A phenylalanine on a helix marked the site studied here, on a DUF732 domain-containing protein from Mycobacteriaceae. The binder was an antibody Fv, a VH paired with a VL. All poses and outcomes below came from structure prediction; none was measured.

Target sequence: MAHIGIRSKVSRHLRRLVSASILTASVFGAATAVQPPRAVAVPGPEIEYTYDVMVRRHYDFPGNDAIGYGFAICDKVSRGEPYASVMGDVKADVLPNDEFAANYLVSNAVGILCPAQIWQLRSSAAGYRPPAG

Starting design: VH: DVQLQESGPSLVKPSQTLSLTCSVTGDSSKYSEYSWIRKFPGNRLEYMGYVIYGRRTNYNPSLKSRISITRDTSKNQYYLDLNSVTTEDTATYYCANLSSGYWGQGTLVTVSA VL: DIVLTQSPATLSVTPGNSVSLSCRASQSIGEALHWYQQKSHESPRLLIKYTSIRESGIPSRFRGRGRGTRFRLSINSVETEDFGMYFCQQGYSYPFTFGGGTKLEIK

Here is the predicted structure of the unmutated complex.
């Protein structure tokens, strides 16, 4: 059984203090005022999910819509569809013949897009066995 | 096979509310993220915001108090309301599913007295 | 907001020659940069997502590369149908932002 996907976290303090006040290699003297430091923008859940399944894993989704597919998984789990049924749907739609990849997609969708439903997914996964192969 | 089409008035007076509809047809998903983007004269594109499954929205801070994006899943329609318009809101307005790369044709809205 | 700076603003090319368009981000955006083409009176058309992944139906003469803050779109052997506007878009953080565009025109 594959683990839930790794989440890349970028955390920064939202302070305006410039932490790199030490000498830089900048040789250009600007006549303009120095801009205050900005907080680094970080991705939201749907952006993190999409990166994992499209960029890192290169999955192809119906209608080229990774986000819509992920929220459809969330809705299925919230309505009580068991893990085996959701895995079957994913294998039919996205990832035929790949048990590990199907689990990665399902786990990432629930774990990132709808984490409140993780317990439902895991409860229904108890005793699941992949088809022989 | 997803098609998006914008509709609404082509002329709006200053201080009024601009209201547009995006109609989605074909093999679309109610779980998708739909965004509004506008293109100003001079080819500058501005992301306005989105609505996504669960009615969550995210608006460009530059528009925050003036914009509302809503949806009617039974009609597969998505709505843009932009309050208190000025001539600087004259633009071609697009709806899009950016994740899938589907865009509507765009509708030109002119704000003029 | 993440500012995207495209250069050059205009690029004149004879069909058959190759070109390269630049997009720079004001902060690292990983690989979350997308390229669009927009011809007159048309909506934007997604060409390349996540720096280097071509959309279905996009000719192989379009290639993207880059990472972090520096990105390029290459068009090998430009064809007459390729003339128009090209925009980069960051999809790293909301609000998404677009570059100012590069106009590709016949020399």

Residues were numbered sequentially along each chain. The phenylalanine, target Phe71, shared its helix with Gly68, Ala72 and the acidic Asp75. A second helical stretch offered Glu46, Ile47, Thr50, Tyr51, Met54 and Val55, and a loop carried Gly63, Asn64 and Asp65. The site was thus partly greasy and partly acidic, with no lysine or arginine.

## VL Glu31 to Gln with VL Tyr50 to Arg

In the starting design, VL Tyr50 (CDR-L2) packed against target Thr50 and Val55, while VL Glu31 (CDR-L1) only grazed Tyr51 and Val55. Carrying both substitutions, the binder was predicted to attach to the target much less firmly, and the starting design remained the running best. Neither new residue could be placed with confidence. Losing the tyrosine's aromatic ring may have contributed, but the two effects were not separated.

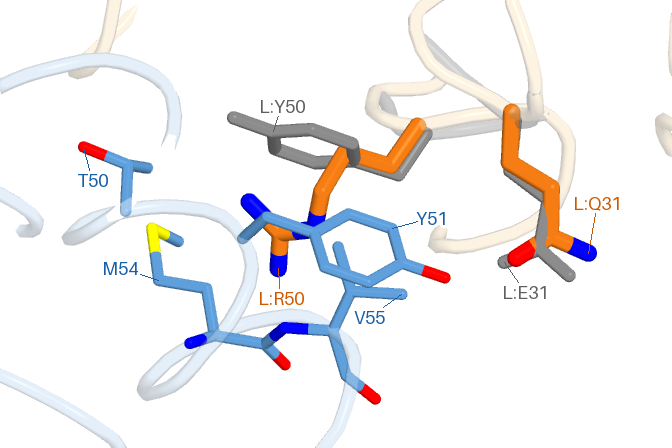
Close-up of VL Tyr50 to Arg and Glu31 to Gln, laid onto the earlier design's pose, with the old side chains gray, the new ones orange and target Thr50, Tyr51, Met54 and Val55 blue. The close-ups each come from a single predicted structure, whose polar contacts are dashed; the text counts only contacts that most of the models share.

## VH Tyr31 to Gln with VL Tyr92 to Val

VH Tyr31 (CDR-H1) packed on target Gly68, Phe71 and Ala72 and hydrogen-bonded to Asp75. VL Tyr92 (CDR-L3) lay against Val42 and Pro43. Relative to the running best, the paired substitutions were predicted to make the interaction far weaker, so they were dropped. The model gave no reliable placement for either residue. Glutamine is polar but not aromatic, a plausible handicap beside Phe71.

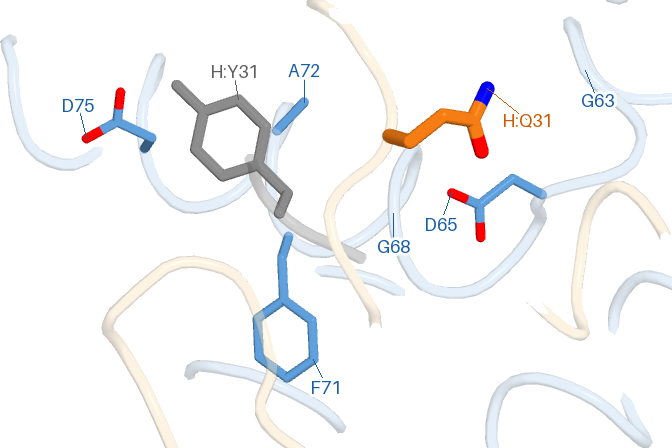
Close-up of VH Tyr31 to Gln, laid onto the earlier design's pose, with target Gly63, Asp65, Gly68, Phe71, Ala72 and Asp75.

## VH Tyr31 to Ala

This mutant changed VH Tyr31 alone, removing the side chain that met Phe71 and Asp75. Under this substitution, interaction with the target was predicted to be strongly disfavoured, and the running best stood. Again no dependable pose emerged. Alanine has neither an aromatic ring nor a hydroxyl, which probably explains the loss.

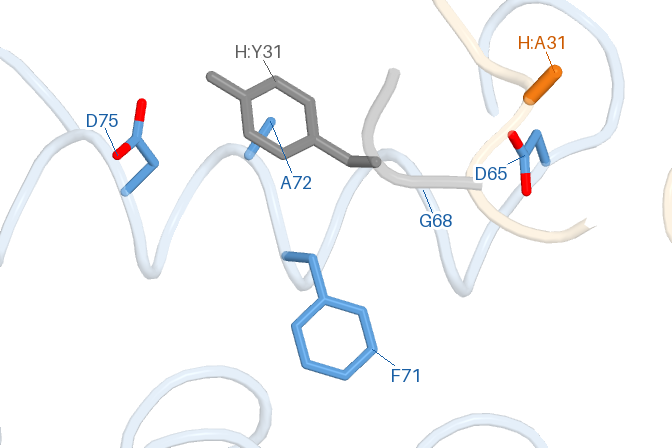
Close-up of VH Tyr31 to Ala, laid onto the earlier design's pose, with target Asp65, Gly68, Phe71, Ala72 and Asp75.

## VH Ser100 to Ala with VL Phe96 to Ala

VH Ser100 (CDR-H3) hydrogen-bonded to target Asn64 through its backbone, and through its side chain to the Asn64 backbone. VL Phe96 (CDR-L3) packed on Ile47. Carrying both substitutions, the binder was predicted to hold the target much less firmly, and it was set aside. Neither alanine was confidently positioned, so this mutant alone could not show which change did the damage.

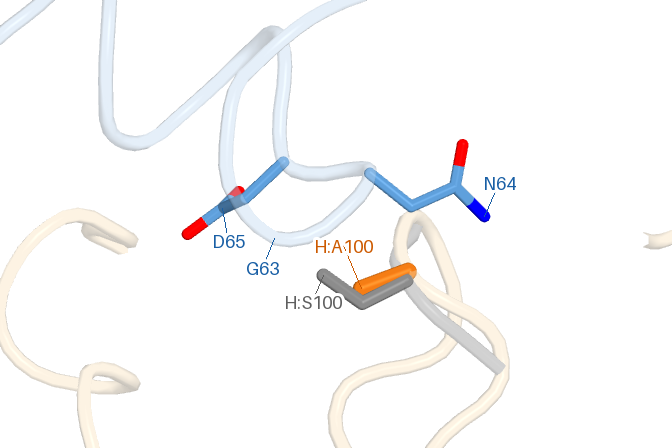
Close-up of VH Ser100 to Ala, laid onto the earlier design's pose, with target Gly63, Asn64 and Asp65.

## VH Tyr31 to Ile with VL Tyr92 to Leu and VL Tyr94 to Arg

Here VH Tyr31 was replaced together with VL Tyr92 and with VL Tyr94, which packed on target Ile47. Relative to the running best, the three substitutions were predicted to make the interaction weaker, and they were not kept. The binder settled in a different pose: VL Leu92 packed on Glu46 and Ile47, and VL Arg94 formed a salt bridge with Asp65, but VH Ile31 held no lasting contact. The new salt bridge apparently did not compensate for what was lost.

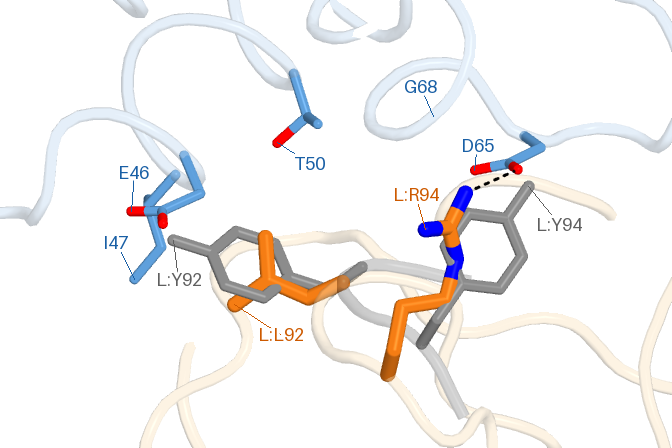
Close-up of VL Tyr92 to Leu and Tyr94 to Arg, with the old binder laid onto the new pose, and target Glu46, Ile47, Thr50, Asp65 and Gly68.

## VH Arg56 to Tyr with VH Ser100 to Tyr and VL Glu31 to Phe

VH Arg56 (CDR-H2) brushed target Glu46 and Phe71, VH Ser100 bonded with Asn64, and VL Glu31 skimmed Tyr51 and Val55. Under these three aromatic substitutions, interaction with the target was predicted to be strongly disfavoured, leaving the running best in place. None of the new side chains had a trustworthy position. Added bulk may have been hard to accommodate, though the culprit was not isolated.

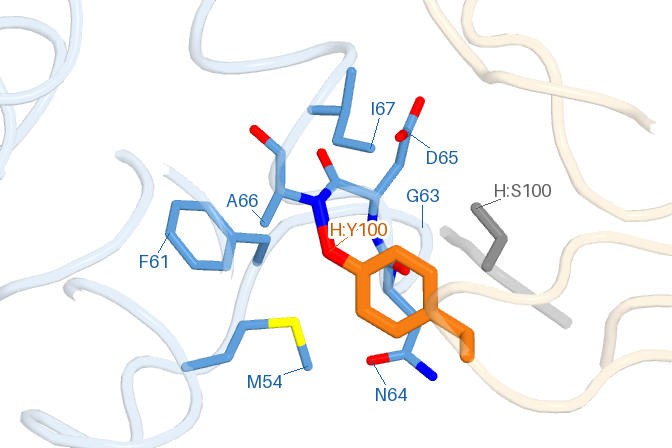
Close-up of VH Ser100 to Tyr, with target Met54, Phe61, Gly63, Asn64, Asp65, Ala66 and Ile67.

## VH Arg56 to Tyr with VL Ser93 to Tyr

VH Arg56 changed again, now with VL Ser93 (CDR-L3), which packed on target Ala41 and hydrogen-bonded to the Val42 backbone. Carrying both, the binder was predicted to attach much less firmly, and the running best was retained. The pose was too uncertain to interpret. Tyrosine is much larger than serine, a possible difficulty at position 93, but the two changes remained entangled.

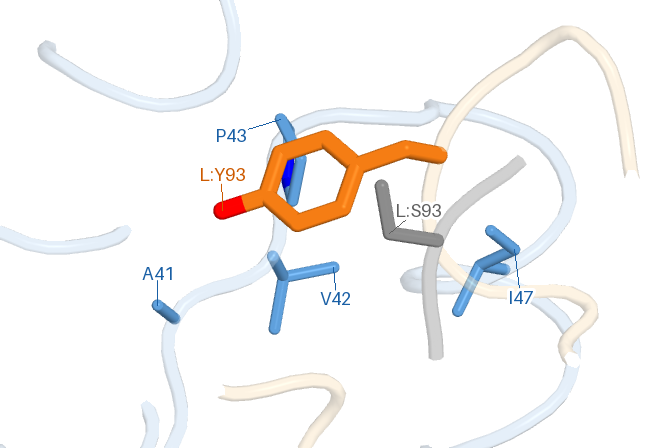
Close-up of VL Ser93 to Tyr, with target Ala41, Val42, Pro43 and Ile47.

## VH Ser100 to Ala

This mutant tested VH Ser100 to Ala by itself, giving up the serine side chain's bond to the Asn64 backbone. Relative to the running best, it was predicted to make the interaction far stronger, and it became the new running best. Ala100 kept its backbone hydrogen bond to Asn64 and packed on Asn64 and Asp65, while the VH Tyr102 side chain gained a hydrogen bond to the Gly63 backbone. A small, nonpolar residue seemed to suit this spot. The earlier double mutant's failure therefore pointed to VL Phe96 to Ala.

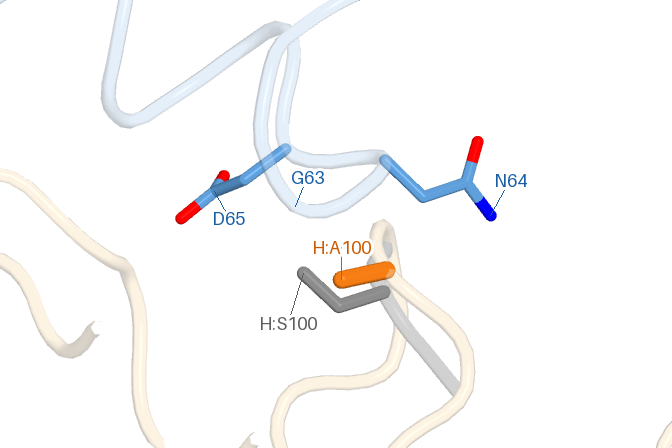
Close-up of VH Ser100 to Ala, with target Gly63, Asn64 and Asp65.

## VL Phe96 to Ile

VL Phe96, still packed on target Ile47, was exchanged for a branched aliphatic residue. Under this substitution, interaction with the target was predicted to be strongly disfavoured, and it was rejected. No confident placement was obtained. Since isoleucine is also nonpolar, the aromatic ring itself seemed to matter.

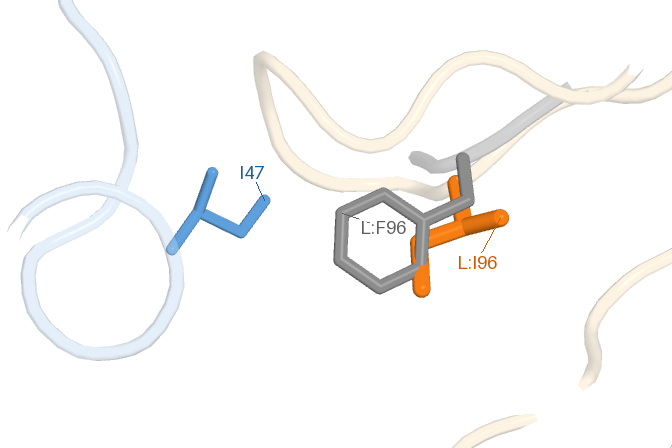
Close-up of VL Phe96 to Ile, with target Ile47.

## VH Ser29 to Asn with VH Glu33 to Leu and VH Ser99 to Asn

VH Ser29 scarcely reached target Gly68, VH Glu33 packed on Ile67 but put its negative charge near that of Glu46, and VH Ser99 packed on Ile67. Carrying all three, the binder was predicted to attach more firmly, and this mutant became the running best. Asn29 packed on Gly68, Leu33 on Glu46 and Ile67, and Asn99 hydrogen-bonded to the backbone of Ala66 and Ile67. Relief of the charge clash may have helped, but the gain belonged to the set.

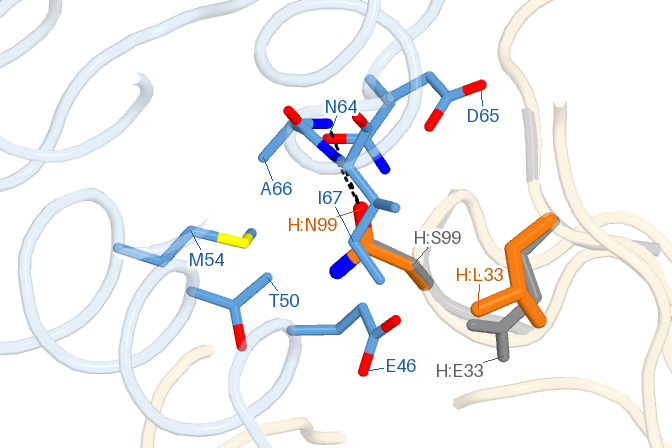
Close-up of VH Ser99 to Asn and Glu33 to Leu, with target Glu46, Thr50, Met54, Asn64, Asp65, Ala66 and Ile67.

## VL Tyr50 to Met

In the running best, VL Tyr50 hydrogen-bonded to target Thr50 and packed on Met54 and Val55. Relative to that design, the substitution was predicted to make the interaction far weaker, and it was discarded. Met50 packed on Tyr51 and Val55, but the Thr50 bond was gone and VL Tyr94 no longer packed on Ile47. Methionine lacks both the ring and the hydroxyl, a likely reason.

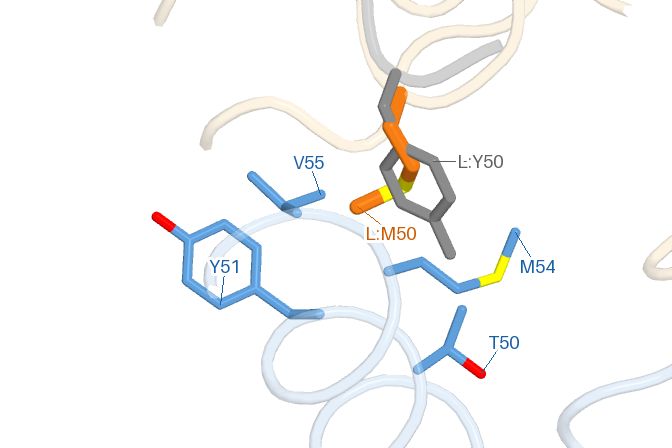
Close-up of VL Tyr50 to Met, with target Thr50, Tyr51, Met54 and Val55.

## VL Gly91 to Ala

VL Gly91 (CDR-L3) came only marginally near target Ile47. Under this substitution, interaction with the target was predicted to be essentially unaffected, and the running best was kept. Ala91 was just as peripheral; VL Tyr92 lost its packing on Ala41 without evident cost. So small a change at the margin would be expected to matter little.

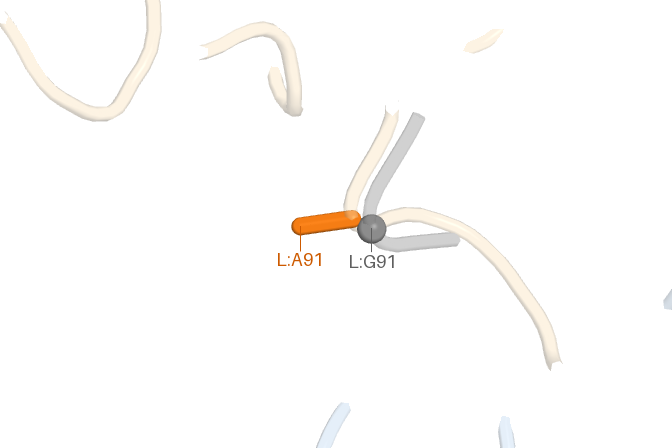
Close-up of VL Gly91 to Ala, with no target residue close enough to be drawn.

## VH Asn99 to Tyr

VH Asn99 hydrogen-bonded to the backbone of target Ala66 and Ile67 and packed on Ile67. Carrying tyrosine instead, the binder was predicted to attach with about equal firmness, so the running best did not change. Tyr99 packed on Thr50 and Ile67, while VH Leu33 lost its contact with Ile67. Aromatic packing may have offset the missing hydrogen bonds.

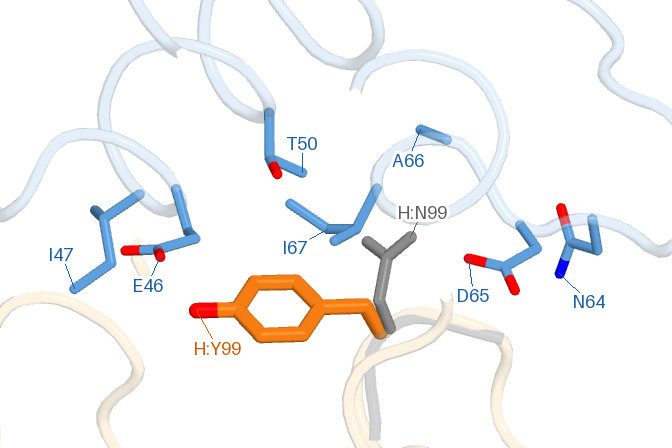
Close-up of VH Asn99 to Tyr, with target Glu46, Ile47, Thr50, Asn64, Asp65, Ala66 and Ile67.

## VH Asn29 to Gly with VH Tyr50 to His

VH Asn29 packed on target Gly68, and VH Tyr50 (CDR-H2) lay at the fringe of Glu46. Relative to the running best, the pair was predicted to make the interaction stronger, and it was carried forward. Gly29 made no steady contact, His50 stayed marginal, and VL Tyr92 lost its packing on Ala41 and Pro43. These contacts did not explain the gain.

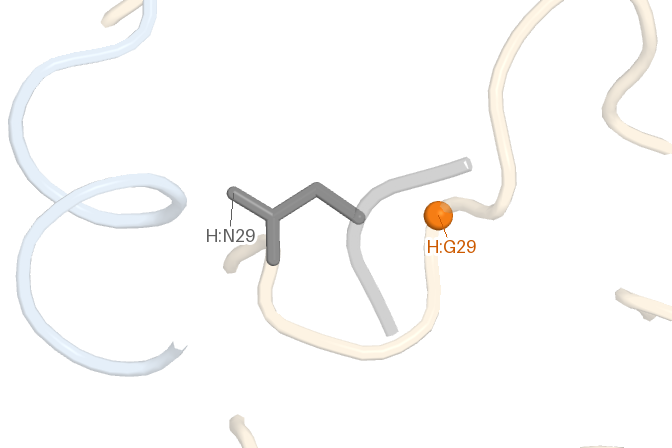
Close-up of VH Asn29 to Gly, with the old binder laid onto the new pose and no target residue close enough to be drawn.

## The final design

This last mutant was the overall best, predicted to bind far more strongly than the starting design. It differed from the start by five VH substitutions: Ser29 to Gly, Glu33 to Leu, Tyr50 to His, Ser99 to Asn and Ser100 to Ala.

Final design: VH: DVQLQESGPSLVKPSQTLSLTCSVTGDSGKYSLYSWIRKFPGNRLEYMGHVIYGRRTNYNPSLKSRISITRDTSKNQYYLDLNSVTTEDTATYYCANLNAGYWGQGTLVTVSA VL: DIVLTQSPATLSVTPGNSVSLSCRASQSIGEALHWYQQKSHESPRLLIKYTSIRESGIPSRFRGRGRGTRFRLSINSVETEDFGMYFCQQGYSYPFTFGGGTKLEIK

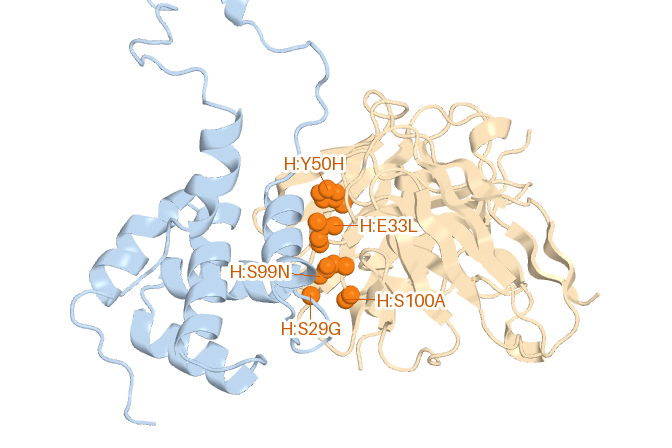
The whole final complex, with the target pale blue, the binder pale orange and the side chains that differ from the start shown as orange spheres.

## What this target wants from a binder

The predictions favoured aromatic anchors at three positions. VH Tyr31 served Phe71 and Asp75, and alanine alone was enough to undo it. VL Phe96 met Ile47, where neither alanine nor isoleucine sufficed. VL Tyr50 joined Thr50, Met54 and Val55, and methionine failed there. Other aromatics were not tried at these positions.

Beside Asn64, VH position 100 favoured small alanine over serine; tyrosine there appeared only in a failed triple mutant, so its harm is suspected, not shown. VH position 99 accepted asparagine or tyrosine about equally. At VH position 33, an uncharged, greasy residue seems preferable to an acid facing Glu46, although leucine was tested only in company. The benefit of glycine at VH 29 and histidine at VH 50 likewise remains shared and unexplained.

In the final model, VH Ser32 and Asn97 hydrogen-bonded to Asp65, and VL Lys49 and Glu55 to Asn64. These polar contacts are worth preserving, though none was tested by substitution. The predictions advise against trimming the three aromatic anchors, and against trusting a new salt bridge to make up for losing them.